Q: What surface of the target does this binder cover? The target is a RelE/ParE family toxin from a type II toxin-antitoxin system of Verrucomicrobiota.

Its sequence is: MLQIIFNEISAAELSQLSNQIQFTLLEALNIQPEDLENNRLEGRYGVIQRGETRLFRCRAGDYRIYFAVEGTHVKIHRVLHKNSLKDFLFRSNLGSAGEDEALAESKNFWKLIEEGERTLRSVG

The starting design, a 77-residue minibinder, is: SNPILIRHIFPKGPSDADADAFQLQADAYAAFSAAEGDPDGRRRIMESAVREAERLIRKYGPPKSLLNNLAYFESML

A: It covers an exposed strand edge and the helical face beside it. The binder's strand pairs with the target's strand at Q3 to F6, while the binder's first and third helices lie against a patch that includes target A11, L14, N19, F23 and L26. All the structures and outcomes here come from computation, not measurement. Each trial makes one swap in the incumbent, the best design so far.

Q: How does the first trial, H8→Y on the binder's strand, fare?

A: It is expected to hurt. Binder H8 rests against target A11, whereas the tyrosine variant has no reliably predicted binding position. The larger ring may be hard to fit beside the paired strands, so histidine stays.

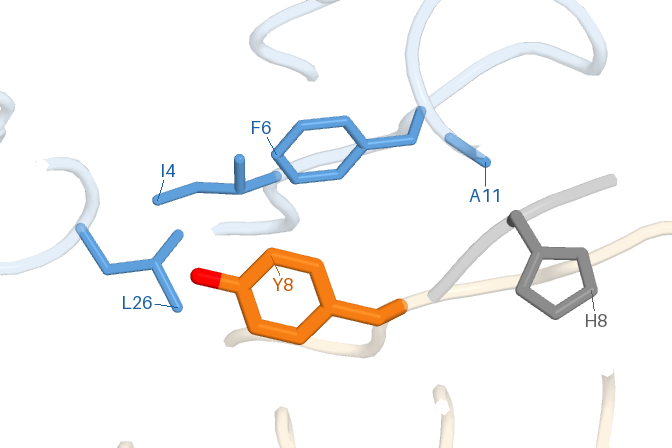
H8→Y laid onto the incumbent's pose, with the old side chain in gray, the new one in orange, and target I4, F6, A11 and L26 in blue. In every panel, a dashed line is a polar contact in that particular model; the text counts only contacts that most of the models share.

Q: What about F22→Y, in the binder's first helix?

A: That swap is predicted to destabilize the complex. Binder F22 sits against target F6, A11 and L14, all nonpolar, and with tyrosine the binder's placement becomes uncertain. A plausible reason is that the added hydroxyl must shed water without finding a hydrogen-bond partner.

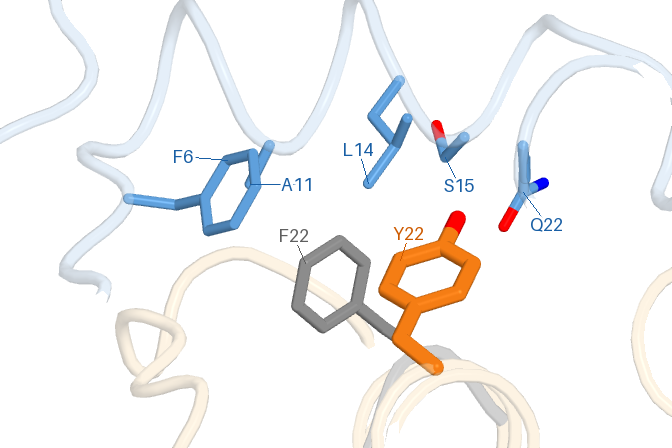
F22→Y beside target F6, A11, L14, S15 and Q22.

Q: And F32→M, farther along that helix?

A: Methionine is expected to hurt. The ring of binder F32 meets the ring of target F23, and no dependable arrangement emerges for the variant. Methionine is still hydrophobic, but its flexible chain probably makes a poor substitute for a flat aromatic surface.

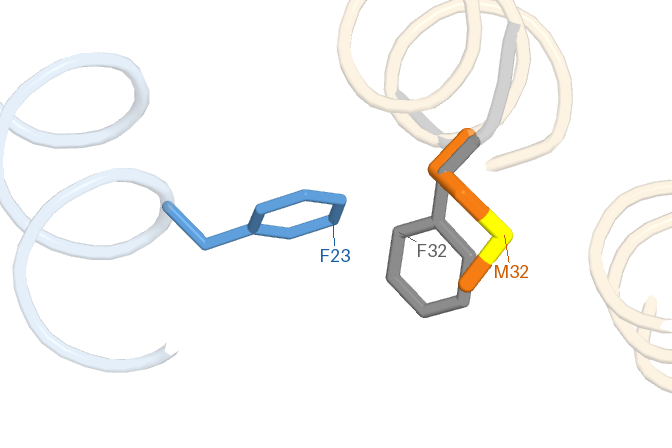
F32→M laid onto the incumbent's pose, next to target F23.

Q: What does Q25→L do, also in the first helix?

A: It is predicted to destabilize the complex. Binder Q25 hydrogen-bonds to both the backbone and side chain of target N19, and lies against N19, Q22 and F23. The variant's contacts are uncertain, but a leucine side chain cannot form those bonds, which may explain the loss.

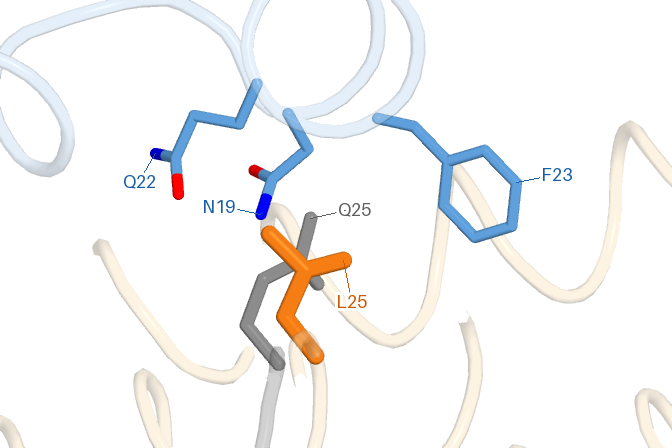
Q25→L with target N19, Q22 and F23.

Q: Moving to the third helix, how does Y72→R compare?

A: It is expected to hurt. Binder Y72 covers target N19, Q20 and F23, while the arginine variant cannot be placed with confidence. A flexible, charged side chain is presumably less suited than a ring to lying against the target's phenylalanine.

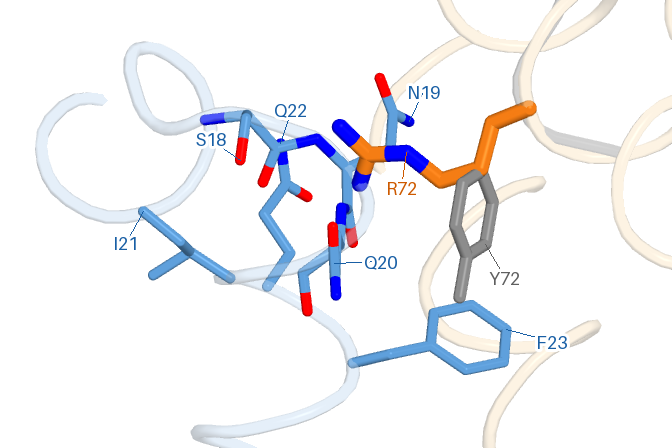
Y72→R laid onto the incumbent's pose, along target S18 to F23.

Q: What happens with F32→A?

A: Alanine is predicted to destabilize the complex. It removes the binder ring that reaches target F23, and the binding mode becomes unclear. Taken with methionine, this suggests that the position needs a broad side chain, and that alanine's liking for helices cannot compensate.

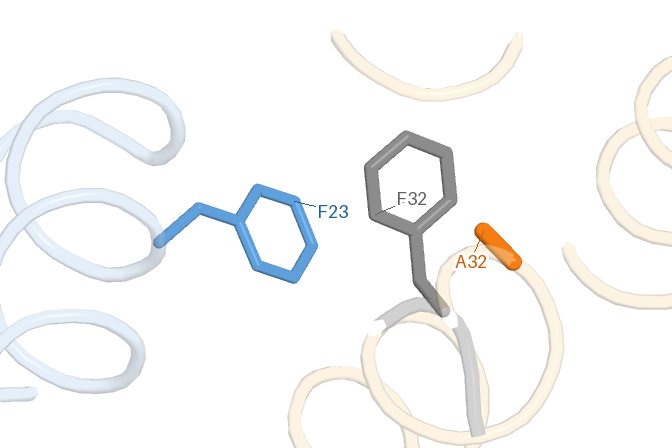
F32→A opposite target F23.

Q: How about Y29→E, in the first helix?

A: This swap is expected to hurt. Binder Y29 lies across target F23, L26 and E27, and the variant yields no trustworthy pose. Glutamate would probably bring a negative charge next to two hydrophobic residues and a like charge, while covering less surface.

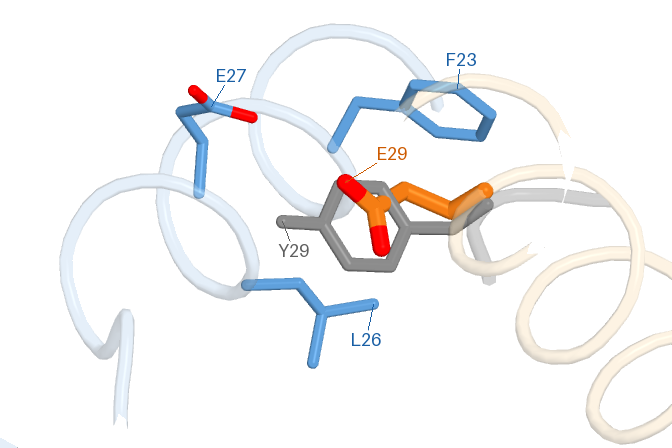
Y29→E laid onto the incumbent's pose, near target F23, L26 and E27.

Q: And N69→T, in the third helix?

A: It is predicted to destabilize the complex. Binder N69 hydrogen-bonds to target N19, but where the threonine variant sits is unresolved. Threonine is polar too, yet it may not reach as far, and its branching near the backbone may fit the helix awkwardly.

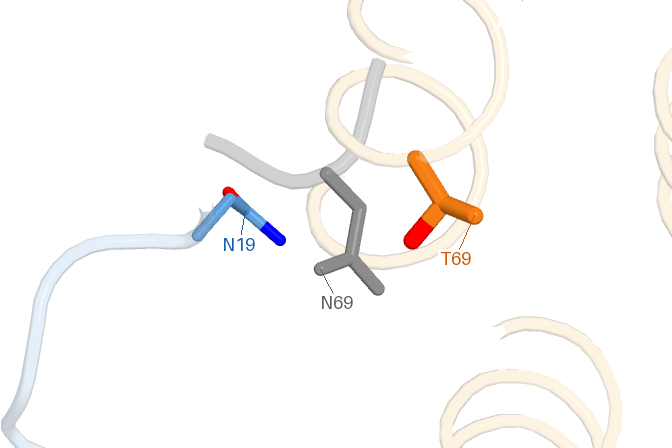
N69→T beside target N19.

Q: What is the prediction for Y29→L?

A: Leucine is expected to hurt. The binder loses the ring spanning target F23, L26 and E27, and no convincing complex takes shape. Since both a charged and a nonpolar replacement fall short, tyrosine's length, flat shape or hydroxyl seems to matter.

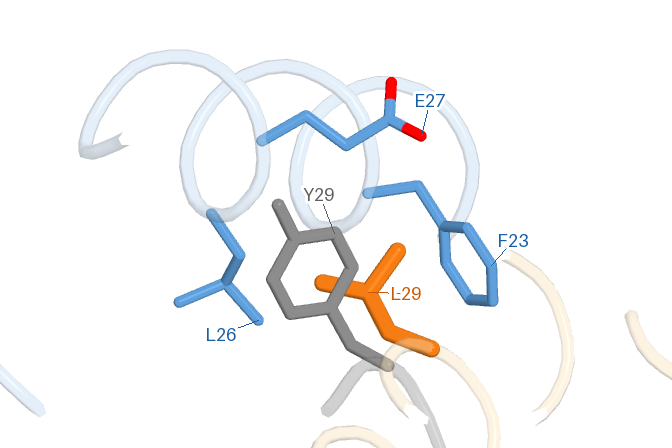
Y29→L with target F23, L26 and E27.

Q: What about I4→V, in the loop before the binder's strand?

A: It is predicted to destabilize the complex. Binder I4 nestles against target L2 and I4, and the valine variant's position is in doubt. Being one carbon shorter, valine may leave a gap in that hydrophobic contact. The starting design is still the incumbent.

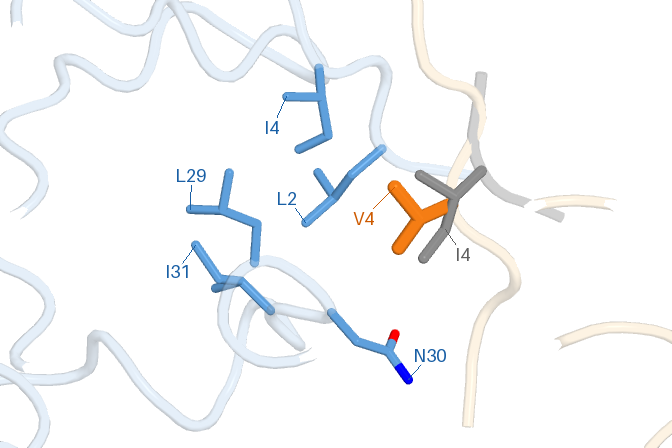
Binder I4→V among target L2, I4, L29, N30 and I31.

Q: How does L5→T, on the strand itself, turn out?

A: It is expected to make little difference, so the incumbent stays. Binder L5 touches target Q3 and forms backbone hydrogen bonds with target L2 and I4. Threonine gives up the Q3 contact but keeps those bonds, suggesting that the backbone does the main work here.

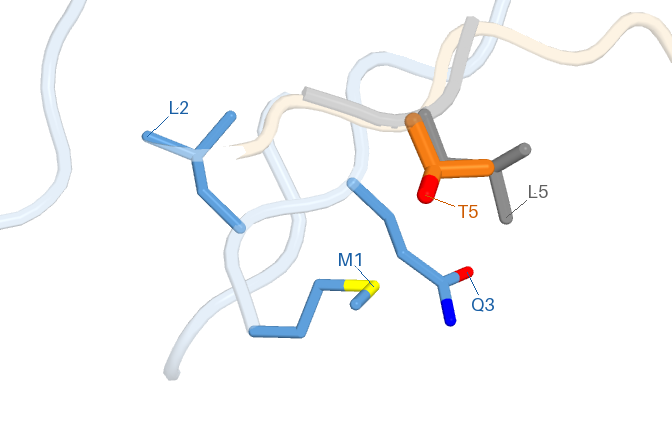
L5→T alongside target M1, L2 and Q3.

Q: And L5→E?

A: Predicted stability is about the same, and the swap is not kept. Glutamate hydrogen-bonds to target Q3 and retains the backbone pairing with target I4, though not with L2. Elsewhere, binder F10 takes over from H8 against target A11, and binder I4 loses touch with target I4. These gains and losses may roughly cancel.

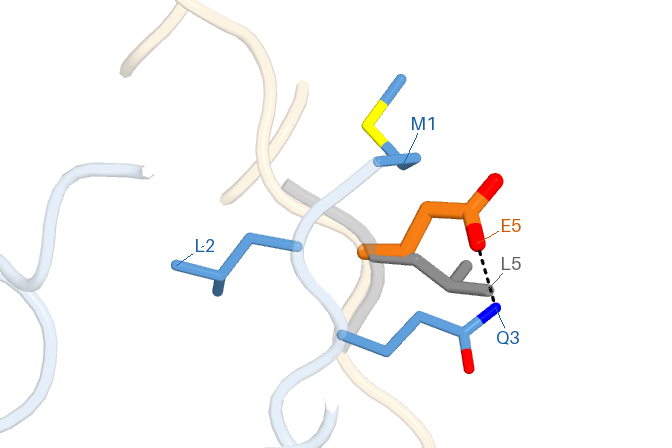
L5→E alongside target M1, L2 and Q3.

Q: What does Y72→F do?

A: It is predicted to stabilize the complex greatly, and this variant becomes the incumbent. Phenylalanine covers the same target residues as tyrosine: N19, Q20 and F23. Elsewhere, binder I4 now meets target N30, binder I6 meets target I4, and binder S33 hydrogen-bonds to target N30, while binder L5 loses its backbone bond to target L2.

The only chemical change is the removal of a hydroxyl. It may be costly to bury, so that the binder settles better without it, though the unchanged local contacts do not establish this.

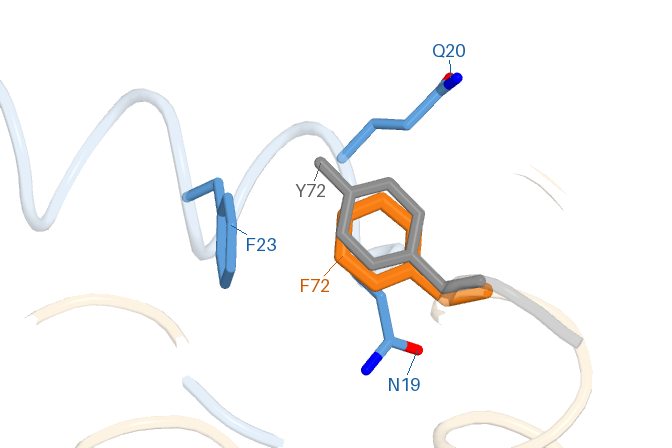
Y72→F against target N19, Q20 and F23.

Q: Starting from that incumbent, how does F72→N fare?

A: It is expected to hurt badly. The binder ring over target N19, Q20 and F23 is gone, and the variant has no reliable placement. An amide might seem a match for the target's N19 and Q20, but nonpolar coverage appears to count for more.

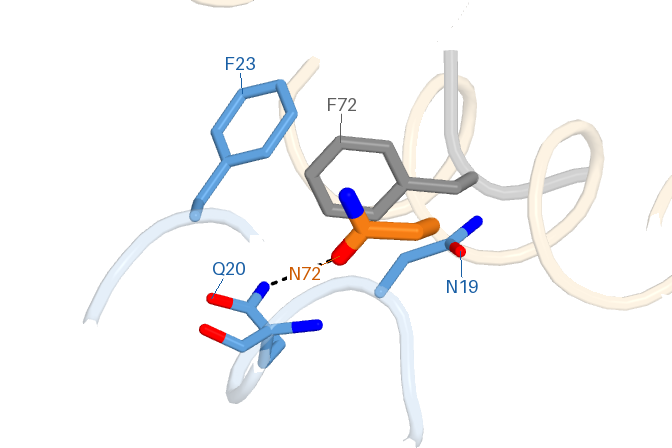
F72→N against target N19, Q20 and F23.

Q: And F72→H?

A: Histidine is predicted to destabilize the complex severely. Phenylalanine's fit against target N19, Q20 and F23 gives way to an uncertain pose. Histidine's ring is smaller and more polar, so the variants at this position together point to a preference for a wholly nonpolar ring. Binder F72 stays.

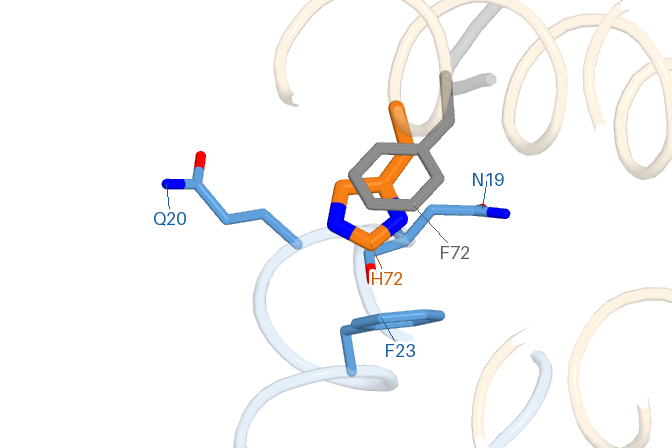
F72→H against target N19, Q20 and F23.

Q: Back on the strand, what about L5→S?

A: It is expected neither to help nor to hurt appreciably, and leucine is retained. In this incumbent, binder L5 touches target M1 and Q3 and pairs with the backbone of target I4. Serine drops the Q3 contact, keeps the others and adds a backbone bond to target L2. Again, the pairing seems to matter more than the side chain.

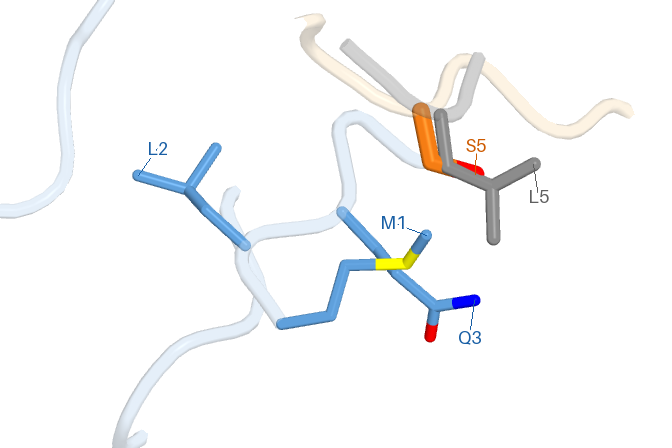
L5→S alongside target M1, L2 and Q3.

Q: How does F32→W compare?

A: Tryptophan is expected to help, and it joins F72 in a new incumbent. Like phenylalanine, it lies against target F23. Binder M46, in the second helix, now reaches F23 as well, while binder I9 loses contact with target L120. The broader ring plausibly encloses F23 better, which fits the poorer results for methionine and alanine.

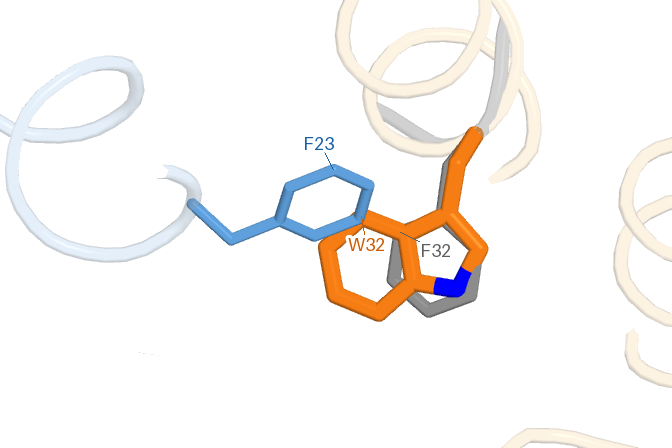
F32→W opposite target F23.

Q: What happens with S1→A, at the binder's N-terminus?

A: It is predicted to destabilize the complex strongly, so serine stays. Binder S1 only grazes target Q32, and alanine makes no consistent contact. Hydrogen bonds also disappear between the binder's N2 backbone and target Q32, binder R7 and target Q3, and binder Y29 and target E27. Serine's own faint contact does not explain so large an effect.

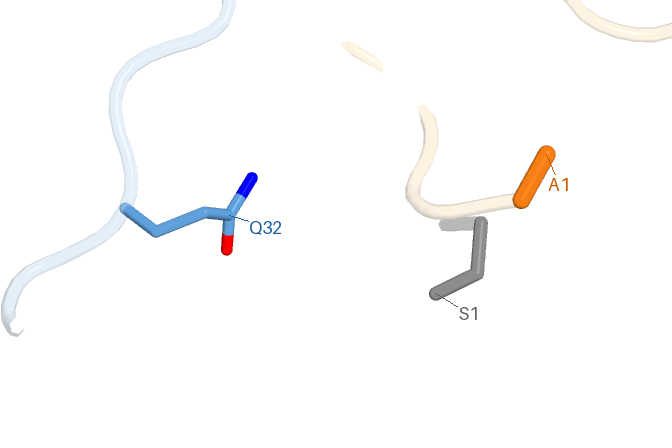
S1→A near target Q32.

Q: And F22→L, in the first helix?

A: Leucine is expected to hurt a great deal. It still touches target A11 and L14 but no longer reaches target F6. Binder I9 loses its backbone bond to that same F6, and the hydrogen bonds from binder R7 to target Q3 and binder Y29 to target E27 go too, although binder Q25 gains contact with target Q22. Together with the tyrosine result, this suggests that a nonpolar ring here helps seat both helix and strand.

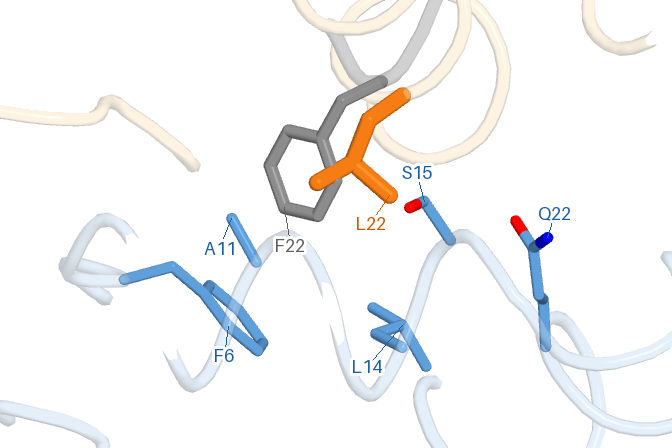
F22→L beside target F6, A11, L14, S15 and Q22.

Q: Which design ranks best overall?

A: The one carrying Y72→F and F32→W, which is predicted to form a far more stable complex than the starting design.

Its sequence is: SNPILIRHIFPKGPSDADADAFQLQADAYAAWSAAEGDPDGRRRIMESAVREAERLIRKYGPPKSLLNNLAFFESML

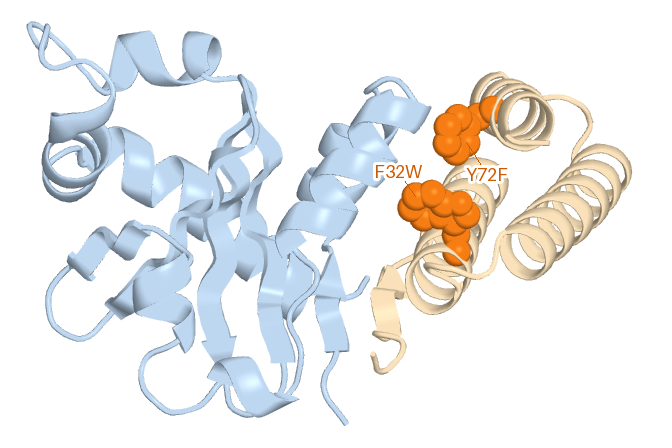
The whole final complex, with the target in pale blue, the binder in pale orange, and the changed side chains W32 and F72 as orange spheres.

Q: So what does this target want from a binder?

A: The predictions favor aromatic side chains around target F23: on the binder, tyrosine at 29, tryptophan at 32 and phenylalanine at 72, with M46 alongside. They also favor phenylalanine at binder position 22, against target F6, A11 and L14, and the amides of binder Q25 and N69 as hydrogen-bond partners for target N19.

Along the strand edge, the modelled interface rests on backbone pairing from binder positions 5, 7 and 9 to target I4 and F6. Binder position 5 accepts leucine, threonine, glutamate or serine, whereas binder S1, I4 and H8 are each preferred to the one alternative tried.

The predictions argue against polar groups at binder positions 22 and 72, even a single hydroxyl, against giving up the amides at 25 and 69, and against replacing the rings at 22, 29 or 32 with nonaromatic side chains, even hydrophobic ones.